Researcher: A phenylalanine sits on a strand of the response regulator protein TmoT, beside a helix bearing several hydrophobic side chains. That surface is the target for a 65-residue helical minibinder.

Target sequence: MTPRNALVHVVDDDLSMREAVSSLLRSFGLRVETYASATEFLDHYARSKLEPECLVLDVRMPGLSGLELQRQLQTLHPQLPIIFITAHGDIPMTVRAMKAGAMEFLPKPFRDEDLLDAIEASLERSHAVLRDSESIQVLKDRFASLTPREREVLALLSQGLRNKQTADRMGISEVTVKVHRHNLMEKMQATSVPMLIGMLERLRNATGEPLPPNGQGNSLAAG

Starting binder: SSEEDERLPPEELRRIIRALRSRYNHLARQLEADGVGSPSGPRMIEELGAFLATLEYYQEILARK

Here is the predicted structure of the unmutated complex.
Amino acid sequence: MTPRNALVHVVDDDLSMREAVSSLLRSFGLRVETYASATEFLDHYARSKLEPECLVLDVRMPGLSGLELQRQLQTLHPQLPIIFITAHGDIPMTVRAMKAGAMEFLPKPFRDEDLLDAIEASLERSHAVLRDSESIQVLKDRFASLTPREREVLALLSQGLRNKQTADRMGISEVTVKVHRHNLMEKMQATSVPMLIGMLERLRNATGEPLPPNGQGNSLAAG
Amino acid sequence: SSEEDERLPPEELRRIIRALRSRYNHLARQLEADGVGSPSGPRMIEELGAFLATLEYYQEILARK
């Protein structure tokens, strides 16, 4: 699959290689930007939150090497798929690059189909990451729309309390709890308690924090 | 370390194995084209052996998953 708005970055200090790769990729309808050095790439690169992207990267370049660029990108954009191409690659270099998350480590000269396959896989992974990030943001927005009372009911519900227990705990009527519960389920767009709990677990896993009782911290979904 | 490698997910192991096999195959073709008696032949044979040993190492870890 080739996403319509995907962008392939190509970093290689060899002009002939940049032109050959760019020509190949554009002949398959891919958008391509090329850079002569890792430093040039870092100076111009801005992470896309909307479009799948990947990086085709030479290992040996003057100045900042491809492996050094990979390390820096682990901080700046840890999910950017990287495909290495290189005329030279020993065993420790290959293993290190792949353990650090590289999608492929291809030789020069590379087979066109190997590079295109690696790019396709990389763009698919990038697209999946973008879709997951959008989903988490939607859950955060829904949670932020809850009133303080609705968040209190949600917290007690997530602890397994039933409506009567929740009402006793909050000092309100059971009917009022049912109203808050109905409203929070609507706002969260949850059709069942198990579904709602699954949403909270996804928020917790993405933020790394437990659900706060009244938004007094970064629990599963605090605004 | 060996313990860190054994904790790698199968998908990561397969990617490592694929990359190592690709490099091995590239070097093997280069040796065939250059000839075993070329100045670089003995080094290439030693390197091919090292790739095979490393491939076997990761393949064995994957097989135990």
């Amino acid at each position: 699959m080739t996403p319509r708005n995907a962008l392939v970055h190509v970093v290689d200090d060899d002009l002939s290689m940049r032109e050959a790769v760019s020509s190949l990729l554009r002949s398959f309808g891919l958008r391509v930007e090329t850079y002569a050095s890792a430093t040039e790439f870092l100076d111009h690169y801005a992470r896309s939150k909307l479009e799948p992207e990947c990086l085709v990267l030479d290992v040996r370049m003057p100045g900042l090497s491809g492996l050094e660029l990979q390390r820096q990108l682990q901080t700046l954009h840890p999910q950017l798929p990287i495909i290495f191409i290189t005329a030279h690659g020993d065993i420790p270099m290959t293993v290190r690059a792949m353990k650090a998350g590289a999608m492929e480590f291809l030789p020069k000269p590379f087979r066109d189909e190997d590079l295109l396959d690696a790019i396709e896989a990389s763009l698919e992974r990038s697209h999946a990451v973008l879709r997951d990030s959008e989903s988490i943001q939607v859950l955060k927005d829904r949670f932020a729309s809850l009133t303080p009372r609705e968040r209190e009911v949600l917290a007690l519900l997530s602890q397994g309390l039933r409506n009567k227990q929740t009402a006793d705990r909050m000092g309100i009527s059971e009917v009022t709890v049912k109203v808050h519960r109905h409203n929070l389920m609507e706002k969260m767009q949850a059709t069942s308690v198990p579904m709602l709990i699954g949403m909270l677990e996804r928020l917790r896993n993405a933020t790394g924090e437990p659900l706060p009782p009244n938004g007094q911290g970064n629990s599963l979904a605090a605004g | 370390s060996s313990e860190e490698d054994e904790r790698l997910p199968p998908e990561e192991l397969r990617r490592i194995i694929r990359a190592l096999r690709s490099r091995y195959n590239h070097l093997a073709r280069q040796l065939e084209a250059d000839g075993v008696g070329s100045p670089s032949g003995p080094r290439m044979i030693e390197e091919l052996g090292a790739f095979l040993a490393t491939l076997e190492y990761y393949q064995e870890i994957l097989a135990r998953k």

Modeller: Every structure and binding effect here, however plausible, is computed rather than measured. Each mutant builds on the best design so far and is compared with it, and only improvements carry forward.

Researcher: Binder L20, in helix 2, rests against target T94 and V95. In the model, does L20R tighten or loosen the complex?

Modeller: It loosens the predicted complex, and no reliable pose emerges. A long, charged side chain probably suits this largely nonpolar patch poorly.

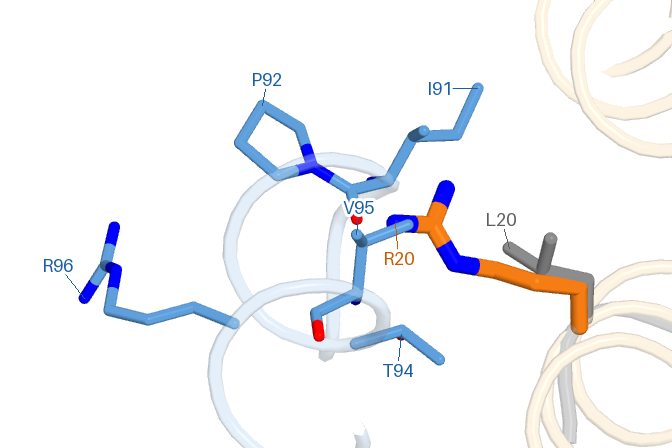
L20R is overlaid on the earlier pose, with the old side chain gray, the new one orange and target residues, including T94 and V95, blue. Throughout, dashed lines are the polar contacts of just the one model drawn; the text counts only contacts that most of the models share.

Researcher: Binder L8, in a loop, grazes target K99, while F51 in helix 3 meets target I91. What would you anticipate from L8F/F51K?

Modeller: A decline in predicted binding, with the binder's placement uncertain. Putting a charge against isoleucine may be costly, but either substitution could be responsible.

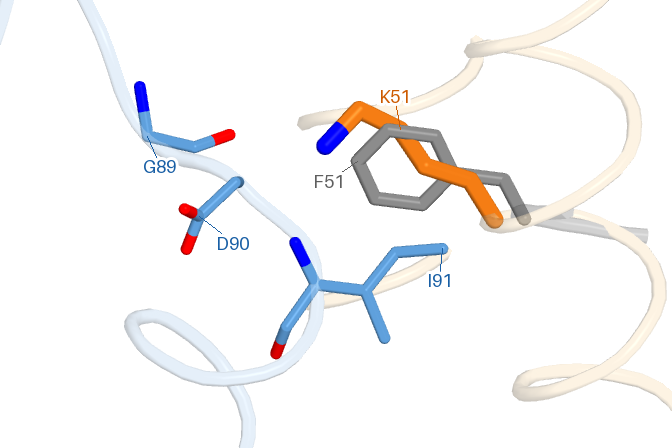
F51K is overlaid on the earlier pose near target G89, D90 and I91.

Researcher: Binder R18, in helix 2, forms a salt bridge with target E104. Is R18K favourable or unfavourable?

Modeller: Neither; it looks neutral in the model, so R18 stays. Lysine lies against E104 and keeps the salt bridge, suggesting that either positive side chain serves in this design.

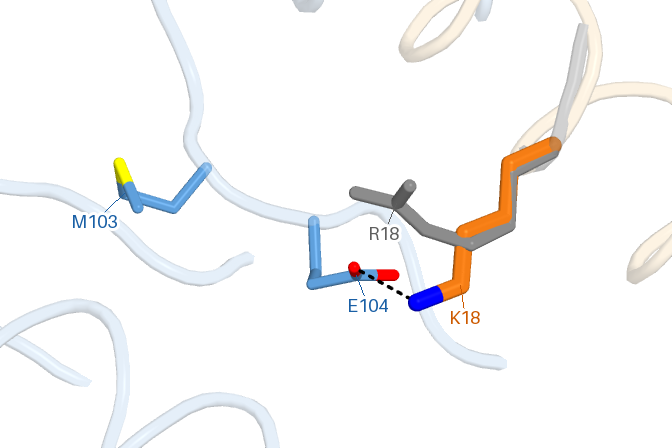
R18K is shown beside target M103 and E104.

Researcher: Binder L8 has only that glancing contact with target K99. So if I introduce L8V, does binding go down?

Modeller: Yes, predicted binding drops, and the pose is unresolved. So slight a contact doesn't explain the loss.

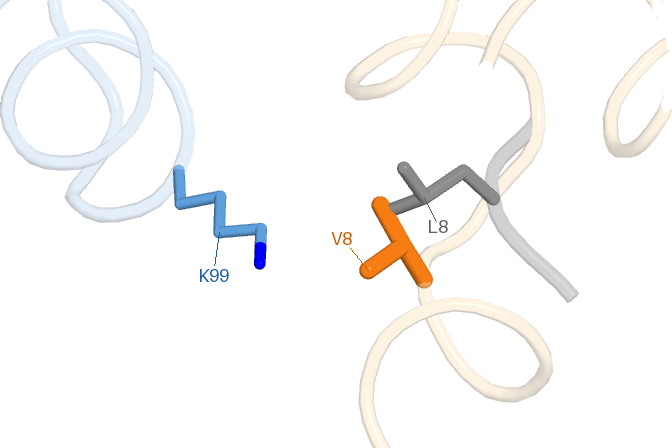
L8V is shown near target K99.

Researcher: Binder S22, in helix 2, just brushes target F105 and P107. Explain briefly how S22H changes binding.

Modeller: It greatly boosts predicted binding and is carried forward. Histidine hydrogen-bonds to target E104 and nestles against E104, L106 and D114. Binder R18 also gains a hydrogen bond to the backbone of target M103, and binder H26 reaches target P109. The ring probably fills space that serine leaves empty.

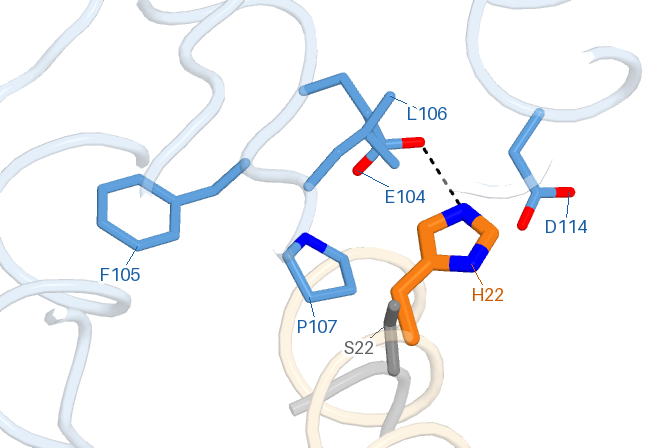
S22H is shown among target E104, F105, L106, P107 and D114.

Researcher: Binder R18 now engages target M103 and E104, and binder F51 still meets target I91. Does R18L/F51I tighten or loosen the complex?

Modeller: It loosens the modelled complex greatly. Isoleucine keeps the I91 contact, but leucine scarcely reaches E104, and binder R23 trades target G89 and F105 for D90. Losing the salt bridge and backbone hydrogen bond at position 18 is a plausible cause, though F51I may contribute.

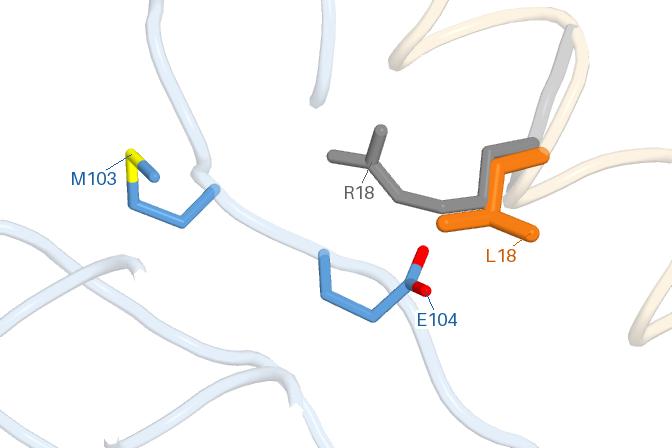
R18L is shown beside target M103 and E104.

Researcher: If you tried R18Y alone, replacing that same link to target M103 and E104, what would you anticipate?

Modeller: A large predicted decline, without a dependable pose. Tyrosine can donate a hydrogen bond, but it lacks the positive charge that this spot beside a glutamate appears to need.

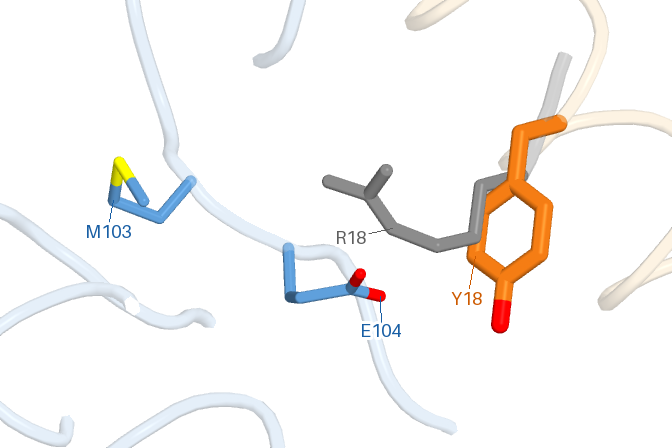
R18Y is shown with target M103 and E104.

Researcher: Binder R23, in helix 2, hydrogen-bonds to the backbone of target G89 and lies against G89, F105 and P107. Binder F51 touches target I91. Is R23M/F51Y favourable or unfavourable?

Modeller: Strongly favourable in the prediction, so both join the best design so far. Methionine keeps the packing without the hydrogen bond, and tyrosine still meets I91. Methionine may cover this nonpolar patch without the cost of burying a charge, but the two substitutions share the credit.

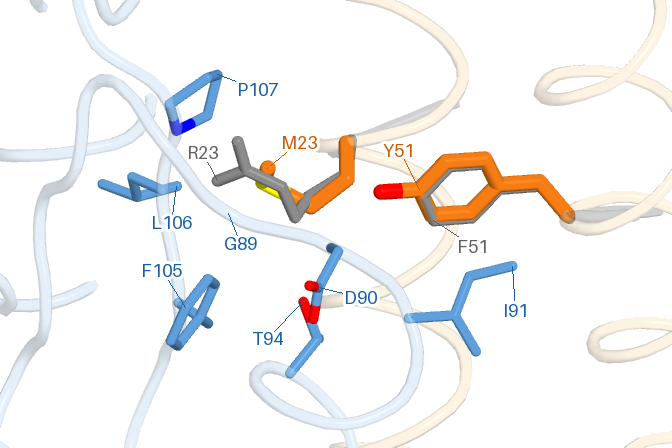
R23M/F51Y is shown with target G89, I91, F105 and P107.

Researcher: Binder D34, in helix 2, has no lasting contact with the target. If I introduce D34E, does binding go down?

Modeller: No, predicted binding holds steady, and D34 stays. Glutamate keeps the charge and likewise finds no steady partner, which probably explains the result.

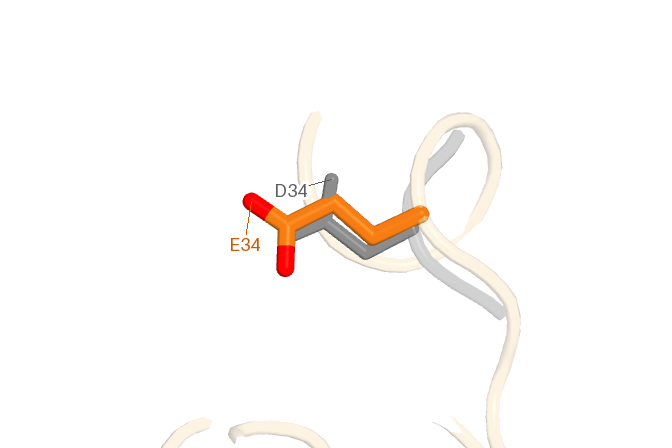
D34E is shown with no target residue close enough to draw.

Researcher: In helix 2, binder A19 sits against target M98 and F105, and binder M23 against target G89, F105 and P107. How does A19L/M23I change binding?

Modeller: It severely erodes predicted binding. Leucine keeps alanine's partners, isoleucine loses G89, and the binder shifts. Binder R15 gains hydrogen bonds to the target backbone, while binder R18 loses its bond to target M103. Leucine may wedge the helix out of place, or branched isoleucine may fit less well than flexible methionine.

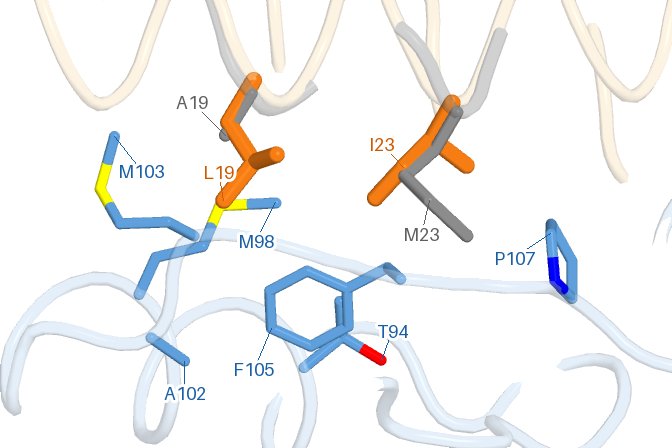
A19L/M23I is shown near target M98, F105 and P107, with the old binder overlaid on the new pose.

Researcher: Binder E12, in helix 2, skims target M98 and K99, while binder L52 and L55 in helix 3 make no steady target contact. Does E12Q/L52A/L55I tighten or loosen the complex?

Modeller: It tightens the modelled complex, and all three are kept. Glutamine hydrogen-bonds to the backbone of M98 and K99, and binder I16 gains contact with M98. An amide can donate to backbone carbonyls where a carboxylate cannot, which may explain the gain. The other two substitutions remain off the interface but could act indirectly.

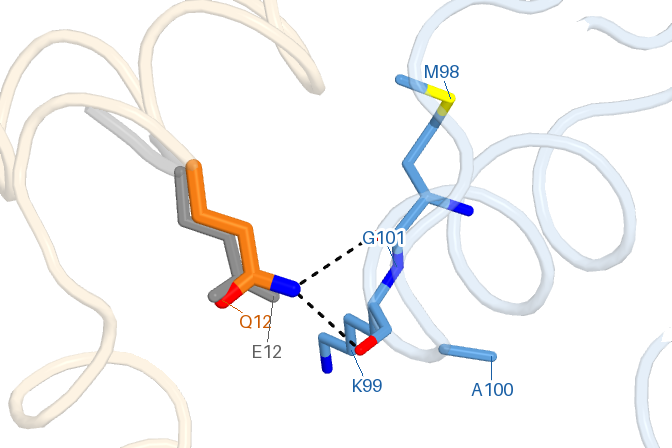
E12Q is shown beside target M98, K99, A100 and G101.

Researcher: Binder D5, in helix 1, forms a salt bridge with target K99. Binder H26 touches target P107 and P109, and binder T54 touches target I91. What would you anticipate from D5Q/H26E/T54Y?

Modeller: A predicted decline. Glutamine gives up the salt bridge, while the other two keep their partners. The lost charge pair or a carboxylate against nonpolar prolines could be responsible, as could tyrosine's bulk.

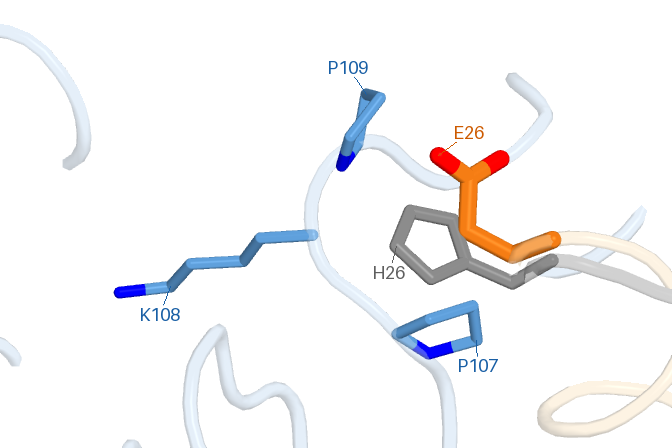
H26E is shown beside target P107, K108 and P109.

Researcher: Binder I16 contacts target M98. In binder helix 3, Y58 contacts target V95, and A63 has no regular target partner. Is I16V/Y58F/A63K favourable or unfavourable?

Modeller: Neither; the prediction is about level, so none is kept. Valine and phenylalanine preserve the contacts, lysine stays off the interface, and binder E4 gains a salt bridge with target K99. Similar hydrophobic side chains seem acceptable at 16 and 58, though opposing effects could cancel.

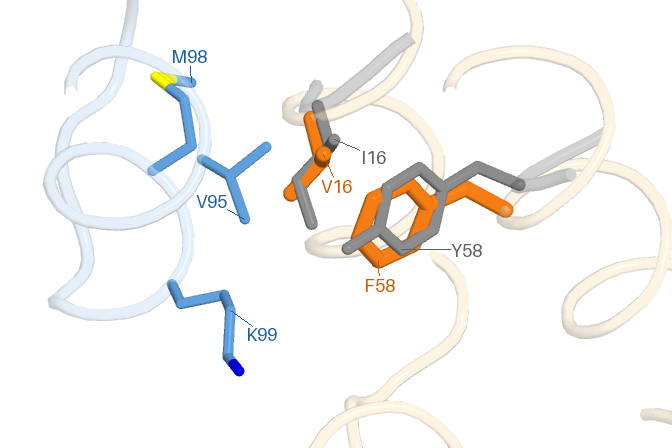
I16V/Y58F is shown with target V95, M98 and K99.

Researcher: Binder Y51 leans on target I91. So if I introduce Y51W, does binding go down?

Modeller: No, it holds steady in the model, and Y51 stays. Tryptophan spreads across target D90, I91 and T94, but binder L20 loses target V95. The gain and loss may offset each other.

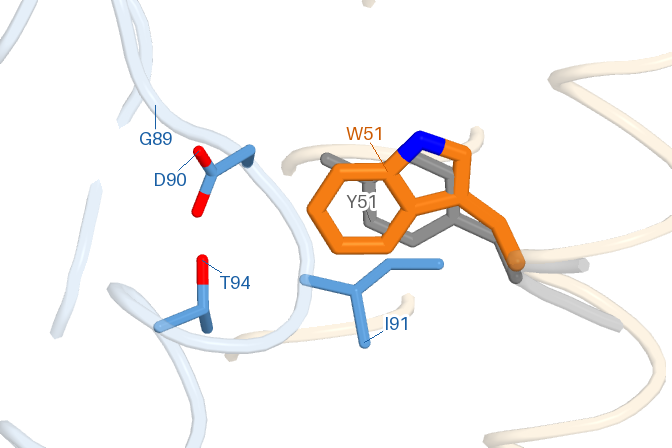
Y51W is shown with target G89, D90, I91 and T94.

Researcher: Binder H22 hydrogen-bonds to target E104 and fits against E104, L106 and D114. How does H22Y change binding?

Modeller: It leaves predicted binding about as is, so H22 stays. Tyrosine touches the same residues without the hydrogen bond, suggesting that the ring's packing matters more than that bond.

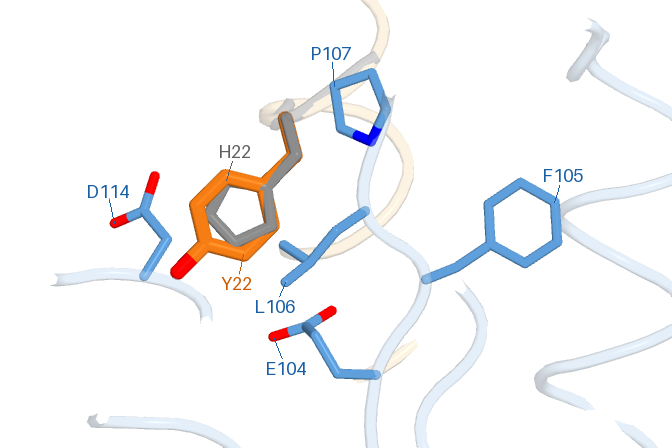
H22Y is shown among target E104, L106 and D114.

Researcher: Binder L20 still rests against target T94 and V95. Does L20F tighten or loosen the complex?

Modeller: It loosens the predicted complex. Phenylalanine adds target I91, and some contacts appear elsewhere, but binder A19, H22 and T54 lose their packing against target F105, E104 and I91, respectively. The larger side chain probably disturbs the surrounding fit.

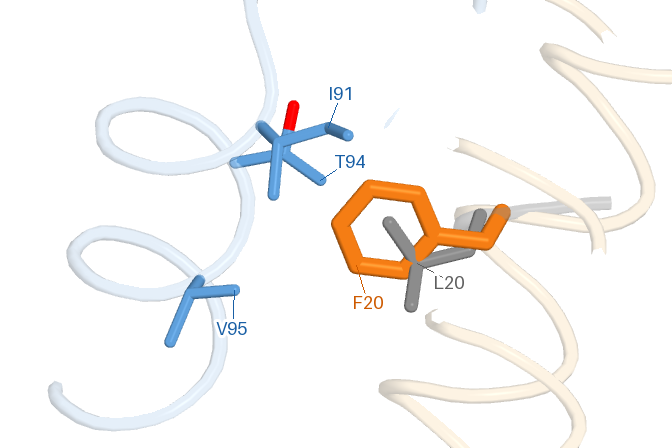
L20F is shown against target I91, T94 and V95.

Researcher: With binder D5 paired to target K99, and binder L20 on target T94 and V95, what would you anticipate from D5V/L20W?

Modeller: A large decline in predicted binding, with no trustworthy pose. Valine cannot form the salt bridge, and tryptophan probably crowds a spot that already disfavours phenylalanine. Their separate shares are unknown.

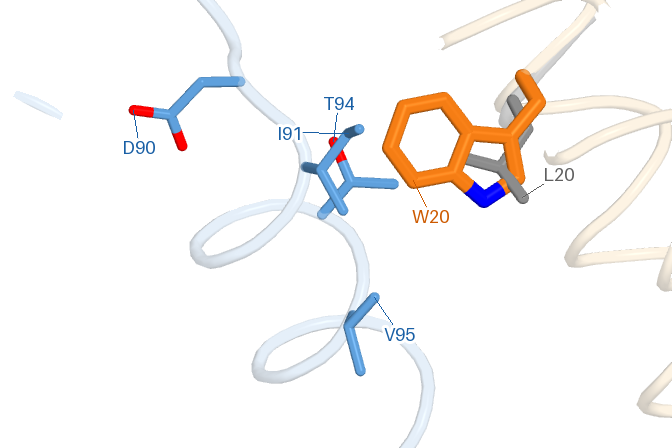
L20W is shown near target D90, I91, T94 and V95.

Researcher: Which design is best overall?

Modeller: The one carrying E12Q/S22H/R23M/F51Y/L52A/L55I. It is predicted to bind far better than the start, and its interface is modelled with confidence.

Its sequence is: SSEEDERLPPEQLRRIIRALRHMYNHLARQLEADGVGSPSGPRMIEELGAYAATIEYYQEILARK

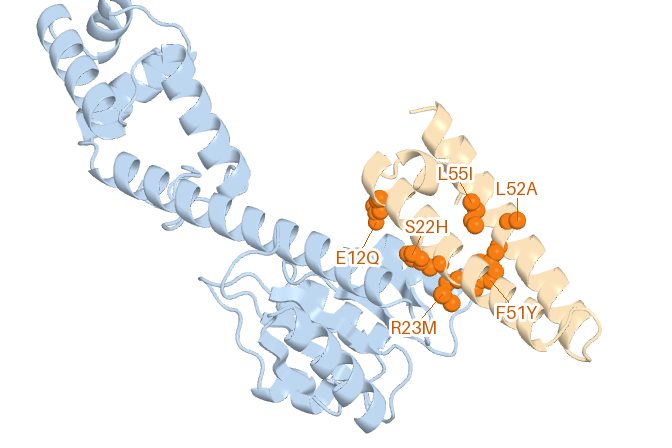
The whole final complex is shown with the target pale blue, the binder pale orange and side chains that differ from the start as orange spheres.

Researcher: What does this target want from a binder?

Modeller: The predictions favour a closely fitted hydrophobic face on binder helix 2. I16, A19, L20 and M23 cover the target surface running from T94, V95 and M98 to F105 and P107, and binder H26 extends the contact to target P109. A ring at binder position 22, histidine or tyrosine, reaches target E104, L106 and D114, and histidine there gives the clearest gain from a single substitution. On helix 3, aromatic side chains at 51 and 58 cover target I91 and V95, with some freedom in the choice of ring.

Around that face, the predictions favour a positive side chain at binder position 18 for target E104. Glutamine at 12 for the target backbone and aspartate at 5 for target K99 also look useful, although their support, like that for methionine at 23, comes from combined substitutions.

In the binder, they argue against arginine or bulky aromatics at 20, uncharged residues at 18 and valine at 8. Less certainly, they disfavour lysine at 51, glutamate at 26 and a larger residue at 19 paired with isoleucine at 23. Added bulk seems to help where it fills open space and leaves the neighbouring contacts intact.